# Fitting an antibody to a KTSC domain

How does an antibody hold a surface where acidic side chains, exposed backbone and aromatic rings lie close together? Polar groups need new partners when they give up water, while rings need nonpolar cover. This site on a KTSC domain-containing protein from Alphaproteobacteria poses both problems. Every structure and binding outcome here comes from prediction rather than measurement.

Target sequence: MPSTVIRFFRYDAEKRELLVLFVTGRRYIYEDVPPDVAEAFGNAFSKGQFFNHEIRDRYRSRELKQLA

Starting antibody Fv: VH: EVQLVQSGAEVKKPGESLKISCKGSGYNFAASNIGWVRQMPGKGLEWMGIINIYNSDIRYSPSFQGQVTISADKSITTAYLQWSSLKASDTAMYYCARFVYTSGFSIQHWGQGTLVTVSS VL: DIVMTQTPLSSPVTLGQPASISCRSSQSLLNNFGVTALYWLQQRPGQPPRLLIYEASNRASGVPDRFSGSGAGTDFTLKISRVEAEDVGVYYCMQSLNHRFTFGGGTKVEIK

This is the structural model for those sequences.
Amino acid sequence: MPSTVIRFFRYDAEKRELLVLFVTGRRYIYEDVPPDVAEAFGNAFSKGQFFNHEIRDRYRSRELKQLA
Amino acid sequence: EVQLVQSGAEVKKPGESLKISCKGSGYNFAASNIGWVRQMPGKGLEWMGIINIYNSDIRYSPSFQGQVTISADKSITTAYLQWSSLKASDTAMYYCARFVYTSGFSIQHWGQGTLVTVSS
Amino acid sequence: DIVMTQTPLSSPVTLGQPASISCRSSQSLLNNFGVTALYWLQQRPGQPPRLLIYEASNRASGVPDRFSGSGAGTDFTLKISRVEAEDVGVYYCMQSLNHRFTFGGGTKVEIK
Repeated sequence: MPSTVIRFFRYDAEKRELLVLFVTGRRYIYEDVPPDVAEAFGNAFSKGQFFNHEIRDRYRSRELKQLA
Repeated sequence: EVQLVQSGAEVKKPGESLKISCKGSGYNFAASNIGWVRQMPGKGLEWMGIINIYNSDIRYSPSFQGQVTISADKSITTAYLQWSSLKASDTAMYYCARFVYTSGFSIQHWGQGTLVTVSS
Repeated sequence: DIVMTQTPLSSPVTLGQPASISCRSSQSLLNNFGVTALYWLQQRPGQPPRLLIYEASNRASGVPDRFSGSGAGTDFTLKISRVEAEDVGVYYCMQSLNHRFTFGGGTKVEIK
């Protein structure tokens, strides 16, 4: 069972986009995330477990690449 | 307006079961957390446990693990605290509260309390 | 579990004078997001608790500015600059780190 450790997240309600920064330093945007799901993610006891069950495989994502 | 309305006072005998309620309104109940806090007569506040309504995940204080059951019904926006067999030591005021997380935690909305009296 | 220790247990104060309440935690309350997970609650006689201060130093909505919180790490203080009759009650510090909540024992503020 993969361990997911989230350093930071932010939700843009207008775009319905959830930004997730992982402890690896990689950043992803999850698309078309409903406001209810984003609110529940913020309230989750384990954000990693919530992410794995409710977000990772349910929404399209794109990685934000960072230039050195 | 966010409101948490608790069920009325209860007078019970040892060994009886009890289920008290906390109905939330004015916010997205299904995406939120409800916690329960005990206050014994003349004593301080004790956290009992918390439920994440969205996924039904529950965390109990070690002191209350196995002593009570926390649950919720999204369809009527209500959380519950339940005993299978009350003891005289369960006599207390019980509060529900809305636990809100951002990067930390906040607890701004409280129910009015439910007084439970357990006596022979 | 994180132990929260409040002093004093009772704080009788002359009306209009300041009050200061101390809270000490058994470990740092700084969370993974750089936020201090320390909260102050007021409970007036016969009422549910009310949030006064969140994240060590921020006043909750509707809280008068005579209330202020300070501190970091393990040592925290709630101050009332000028105690009014409506401030009578019990004050609790509380920590919310790691979804394991603990309260201080409470400090009773009363007018002498």

HC and LC mark the antibody's heavy and light chains, each numbered sequentially; residues without a chain label belong to the target. Each design is built on the template, the best design so far, and compared with it.

## HC T102I

Does HC T102I reduce predicted affinity for the target?

No, it leaves it about as is. The threonine in CDR-H3 only grazes target G42, and isoleucine finds no lasting contact, so little is lost or gained. The template stays.

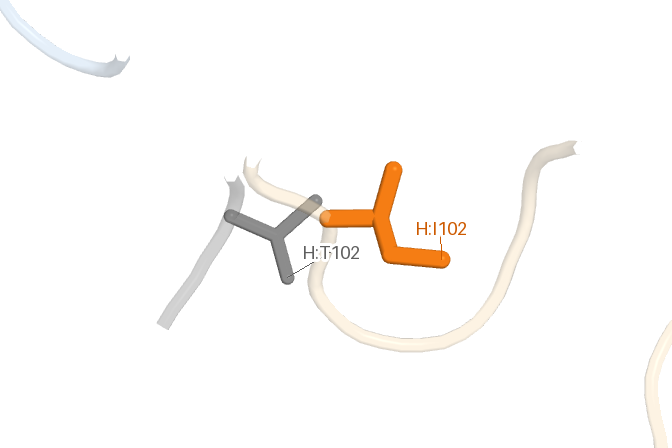
HC T102I, with the old side chain gray and the new one orange; target residues, blue in other close-ups, are too distant to be drawn. The close-ups each come from a single predicted structure, whose polar contacts are dashed; the text counts only contacts that most of the models share.

## HC D57S + HC F99R

True or false: HC D57S + HC F99R would boost predicted affinity?

False; it goes down, and the pair is dropped. In the template, HC D57 in CDR-H2 rests against target F45, and HC F99 in CDR-H3 brushes N43. The variant cannot be placed reliably. Less cover for F45 or a poorly accommodated arginine could each be responsible.

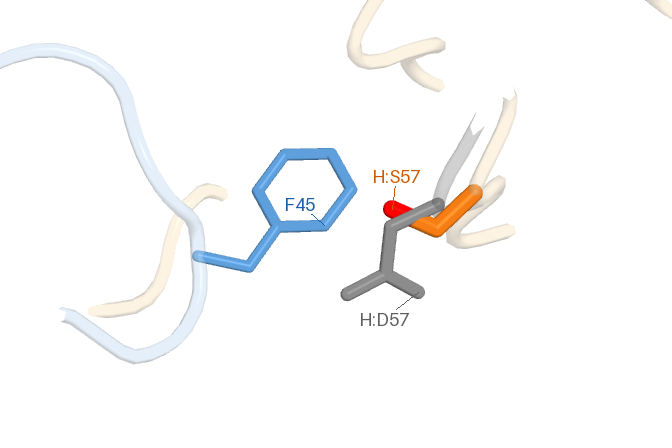
HC D57S beside target F45.

## HC T102V

Does the HC T102V design lose or gain affinity relative to the template?

Neither, by prediction, so threonine stays. Like isoleucine, valine gives up the faint touch on G42 and makes no steady contact instead. A more hydrophobic side chain seems to have nothing to reach here.

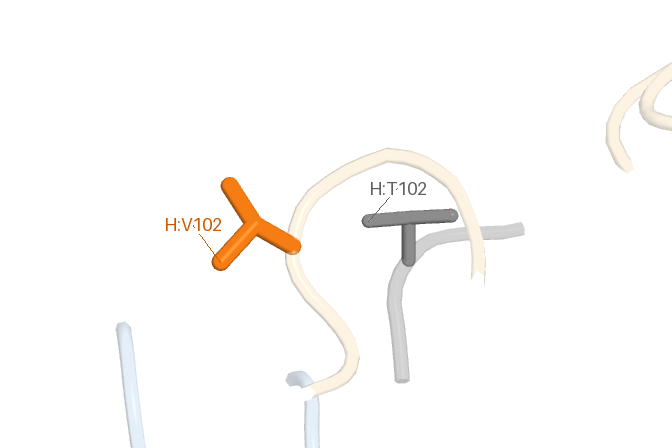
HC T102V, with no target residue near enough to draw.

## HC N33W + LC F33Q

Is HC N33W + LC F33Q expected to reduce affinity?

Yes, sharply, and neither substitution is kept. HC N33 in CDR-H1 hydrogen-bonds to the backbone of target N43, while LC F33 in CDR-L1 skims R7 and F8. No dependable binding arrangement emerges for the variant. Tryptophan may be too bulky for the asparagine's place, though the pairing leaves the cause open.

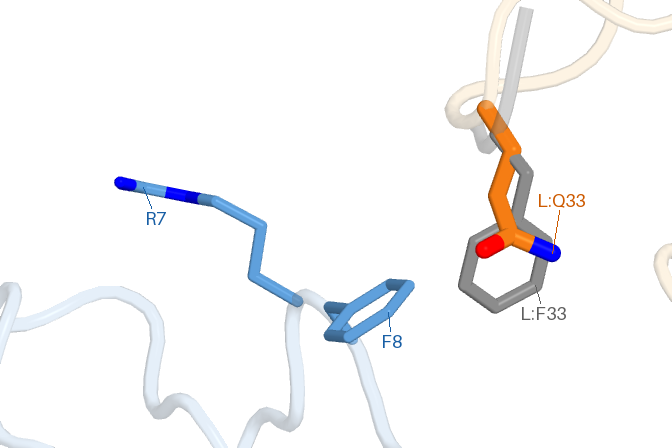
LC F33Q near target R7 and F8, with the variant laid onto the template's pose.

## HC V100H

True or false: HC V100H would raise computed affinity?

False; it stays about level, and the template is unchanged. This CDR-H3 valine just reaches N43. Histidine also reaches E39 on the target helix, but both contacts are glancing, apparently too light to matter.

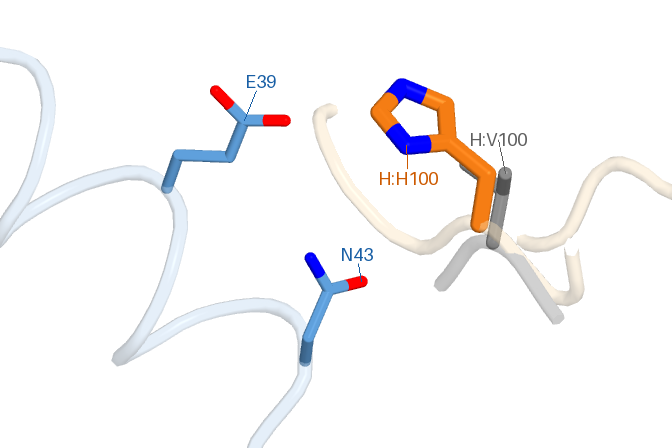
HC V100H with target E39 and N43.

## HC S32Y + HC Y54D

Could you tell me whether HC S32Y + HC Y54D loses or gains affinity?

It loses a great deal of predicted affinity and is set aside. HC S32 in CDR-H1 scarcely meets N43, whereas HC Y54 in CDR-H2 lies against the helical residues A40, F50 and E54. The variant's placement is uncertain. Aspartate would remove a ring and bring negative charge near E54, and the new tyrosine might crowd its neighbours.

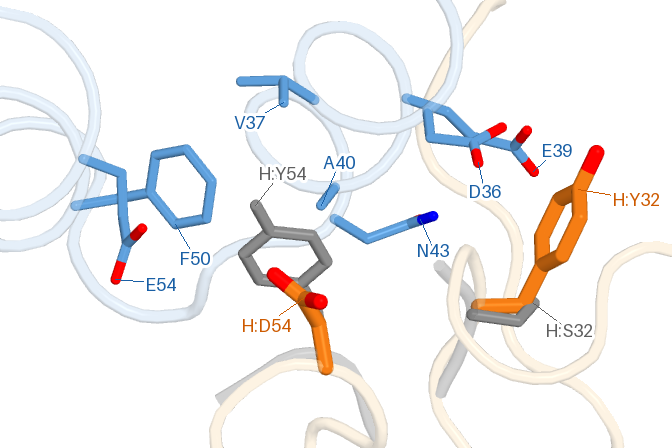
HC S32Y + HC Y54D laid onto the template's pose, near target A40, N43, F50 and E54.

## HC Y54F

Does HC Y54F weaken predicted binding?

No, it leaves it much the same. Phenylalanine covers A40, F50 and E54 as tyrosine does, suggesting that the ring does the work and the hydroxyl is dispensable. The template keeps tyrosine.

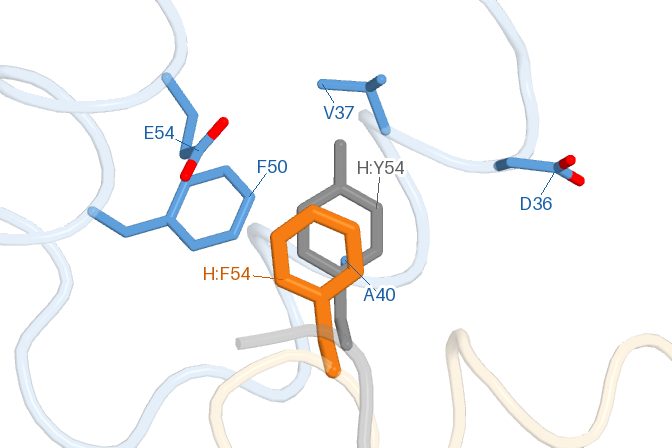
HC Y54F with target A40, F50 and E54.

## HC D57E + HC Y101F

True or false: HC D57E + HC Y101F would boost modelled affinity?

True, it goes up greatly, and this design becomes the template. Glutamate at HC 57 leans on F45 as aspartate does. In CDR-H3, HC F101 retains the hydrogen bond from its backbone to N43 and adds packing against N43 and F45. Without a hydroxyl to keep solvated, the ring may settle closer to this target loop, but neither substitution is tested alone.

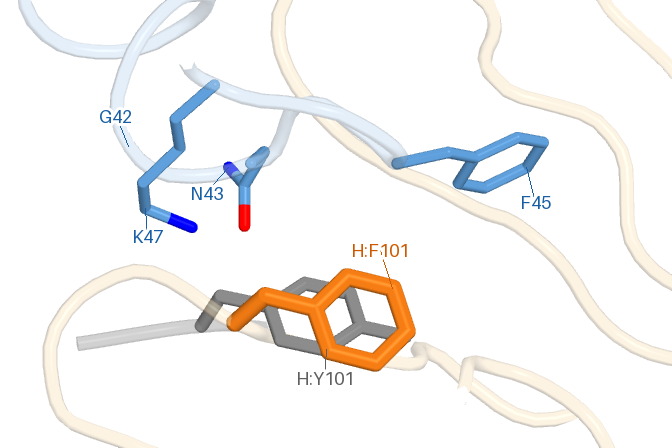
HC Y101F among target G42, N43, F45 and K47.

## HC A31T + LC H99L

Relative to that template, does HC A31T + LC H99L lose or gain affinity?

It gains predicted affinity, and both substitutions are carried forward. In CDR-H1, threonine preserves alanine's packing against E39 and A40 and its backbone hydrogen bond to N43. It also reaches D36 and hydrogen-bonds to E39, while HC N28 loses its own bond to E39. In CDR-L3, leucine replaces histidine against F45. A hydroxyl suits the acidic helix and a hydrocarbon suits the ring, so either may contribute.

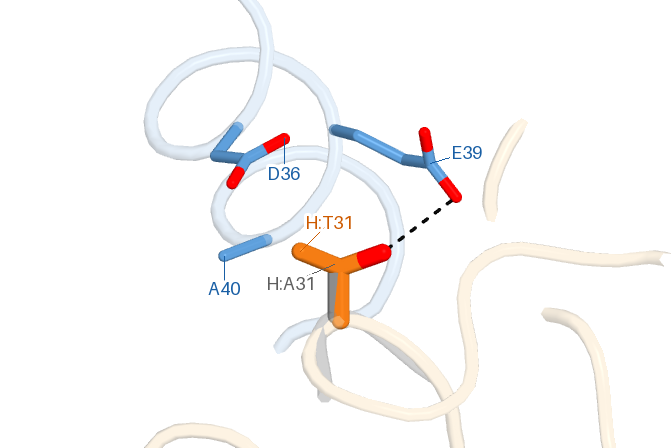
HC A31T with target D36, E39 and A40.

## HC N33P

Does HC N33P reduce computed affinity?

Yes, severely, so asparagine stays. Proline touches N43 and F45 but cannot donate a hydrogen bond. The bond from HC 33 to the N43 backbone disappears, as does the one from HC N52. Added packing apparently cannot make up for leaving that backbone without these partners.

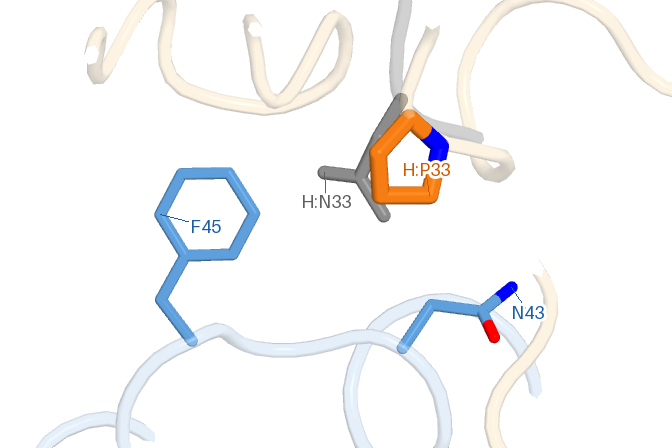
HC N33P beside target N43 and F45.

## LC F33W + LC L99W

True or false: LC F33W + LC L99W would strengthen predicted binding?

False; it weakens, and the template stands. Where LC F33 only brushes I6 and R7, tryptophan lies against R7, F8, F9 and K47. LC W99 keeps the F45 contact, adds N43 and hydrogen-bonds to the A44 backbone. These richer contacts do not explain the loss.

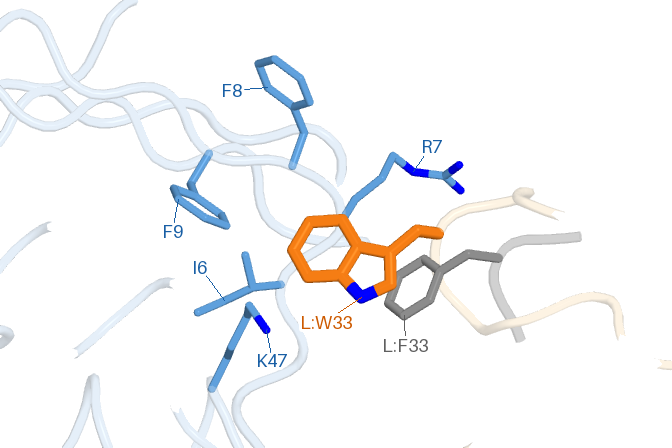
LC F33W with target I6, R7, F8, F9 and K47.

## HC E57L + HC T102Q

Would HC E57L + HC T102Q lose or gain affinity?

Neither gain nor loss is predicted, and the pair is not adopted. Leucine meets F45 as glutamate does, hinting that charge is not essential there. In this template HC T102 rests against G42 and N43, with a backbone-to-backbone hydrogen bond to G42. Glutamine preserves the G42 contacts and trades the N43 packing for a hydrogen bond from its own backbone.

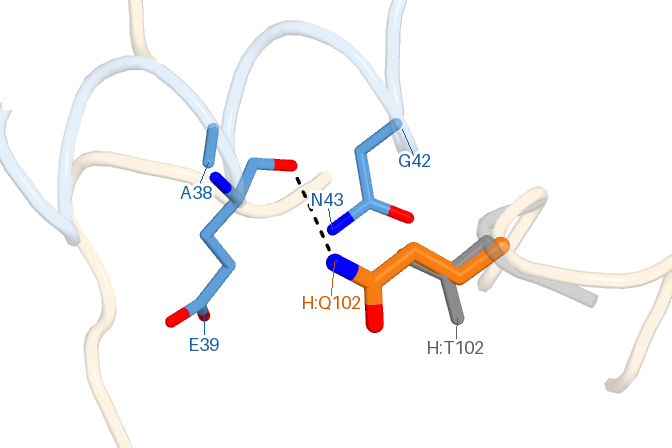
HC T102Q near target A38, E39, G42 and N43.

## HC N52F + HC Y54L

Does HC N52F + HC Y54L lower modelled affinity?

Yes, by a wide margin, and both are discarded. In CDR-H2, HC N52 hydrogen-bonds to the N43 backbone and touches F45, while HC Y54 covers A40 and F50. The variant yields no trustworthy complex. Phenylalanine's side chain cannot make that bond and leucine lacks a flat ring, so either could be costly.

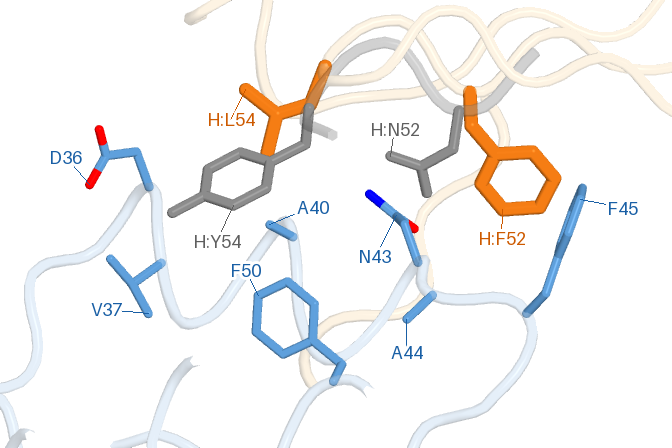
HC N52F + HC Y54L with target A40, N43, F45 and F50.

## HC T31K

True or false: HC T31K would increase predicted affinity?

False; it falls steeply, and threonine remains. Lysine still lies against D36, E39 and A40 and keeps the backbone bond to N43. However, the hydrogen bond to E39 goes, as does that from HC N28 to D36. Positive charge looks apt beside these acids, but the long side chain probably disturbs the local fit.

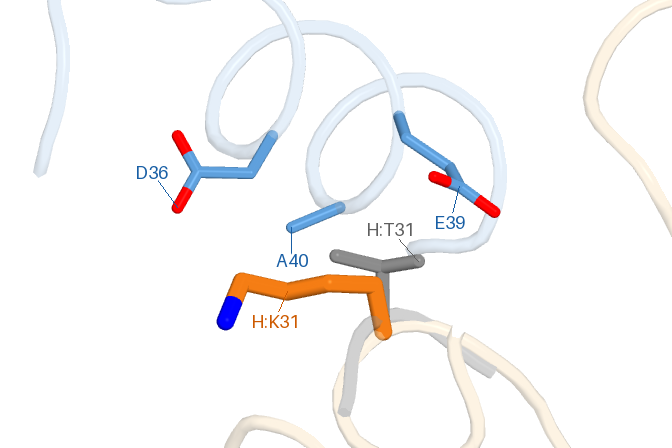
HC T31K with target D36, E39 and A40.

## HC T102G + LC N98G

Can you say whether HC T102G + LC N98G loses or gains affinity?

Neither, as computed, so the template holds. Glycine at HC 102 sheds the packing against G42 and N43 but keeps the backbone bond to G42, which needs no side chain. LC 98 in CDR-L3 has no persistent target contact before or after.

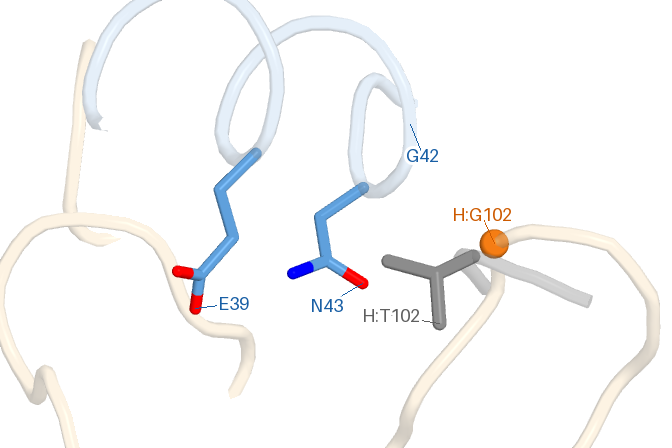
HC T102G near target E39, G42 and N43.

## HC S103G

Does HC S103G reduce predicted affinity?

No, it raises it, and the substitution is kept. Neither serine nor glycine at this CDR-H3 position steadily touches the target, but LC F33 gains packing against I6. The effect is presumably indirect, perhaps because glycine allows a loop shape that seats the light chain better.

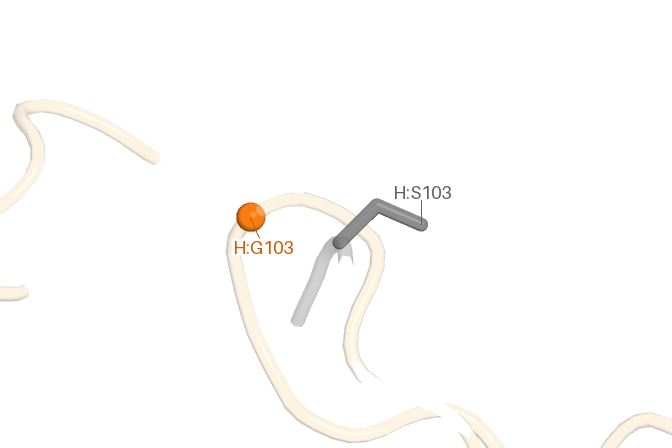
HC S103G, with no target residue close enough to show.

## What does this target want from a binder?

The best design overall carries HC A31T + HC D57E + HC Y101F + HC S103G + LC H99L. It is predicted to bind far better than the start, with a confidently modelled interface.

Final sequence: VH: EVQLVQSGAEVKKPGESLKISCKGSGYNFATSNIGWVRQMPGKGLEWMGIINIYNSEIRYSPSFQGQVTISADKSITTAYLQWSSLKASDTAMYYCARFVFTGGFSIQHWGQGTLVTVSS VL: DIVMTQTPLSSPVTLGQPASISCRSSQSLLNNFGVTALYWLQQRPGQPPRLLIYEASNRASGVPDRFSGSGAGTDFTLKISRVEAEDVGVYYCMQSLNLRFTFGGGTKVEIK

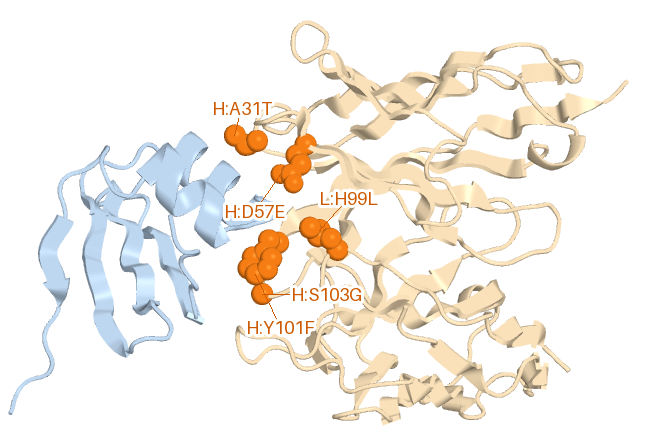
The whole final complex, with the target pale blue, the antibody pale orange and side chains that differ from the start as orange spheres.

The predictions favor small polar partners for the backbone of target N43, supplied by asparagines at HC 33 and HC 52, while the backbones of HC 31 and HC 101 also bond to that residue. Nearby F45 is surrounded by HC I50, HC N52, HC E57, HC R59 and LC L99. On the helices, they favor threonine at HC 31 beside D36 and E39, and an aromatic ring at HC 54 over A40 and F50.

Phenylalanines cover the rest of the site in the final model: HC F101 against F9, G42 and K47, and LC F33 along I6 to F9 and K47. HC F105 adds packing against N43. Glycine is preferred at HC 103, while HC 102 tolerates varied side chains.

The predictions argue against proline at HC 33 and lysine at HC 31. Less certainly, because these come from paired substitutions, they disfavor bulky rings in place of the HC 33 and HC 52 asparagines, loss of the HC 54 ring, arginine at HC 99, and tryptophans at LC 33 and LC 99. Preserving the hydrogen bonds around N43 appears to matter more than adding contacts.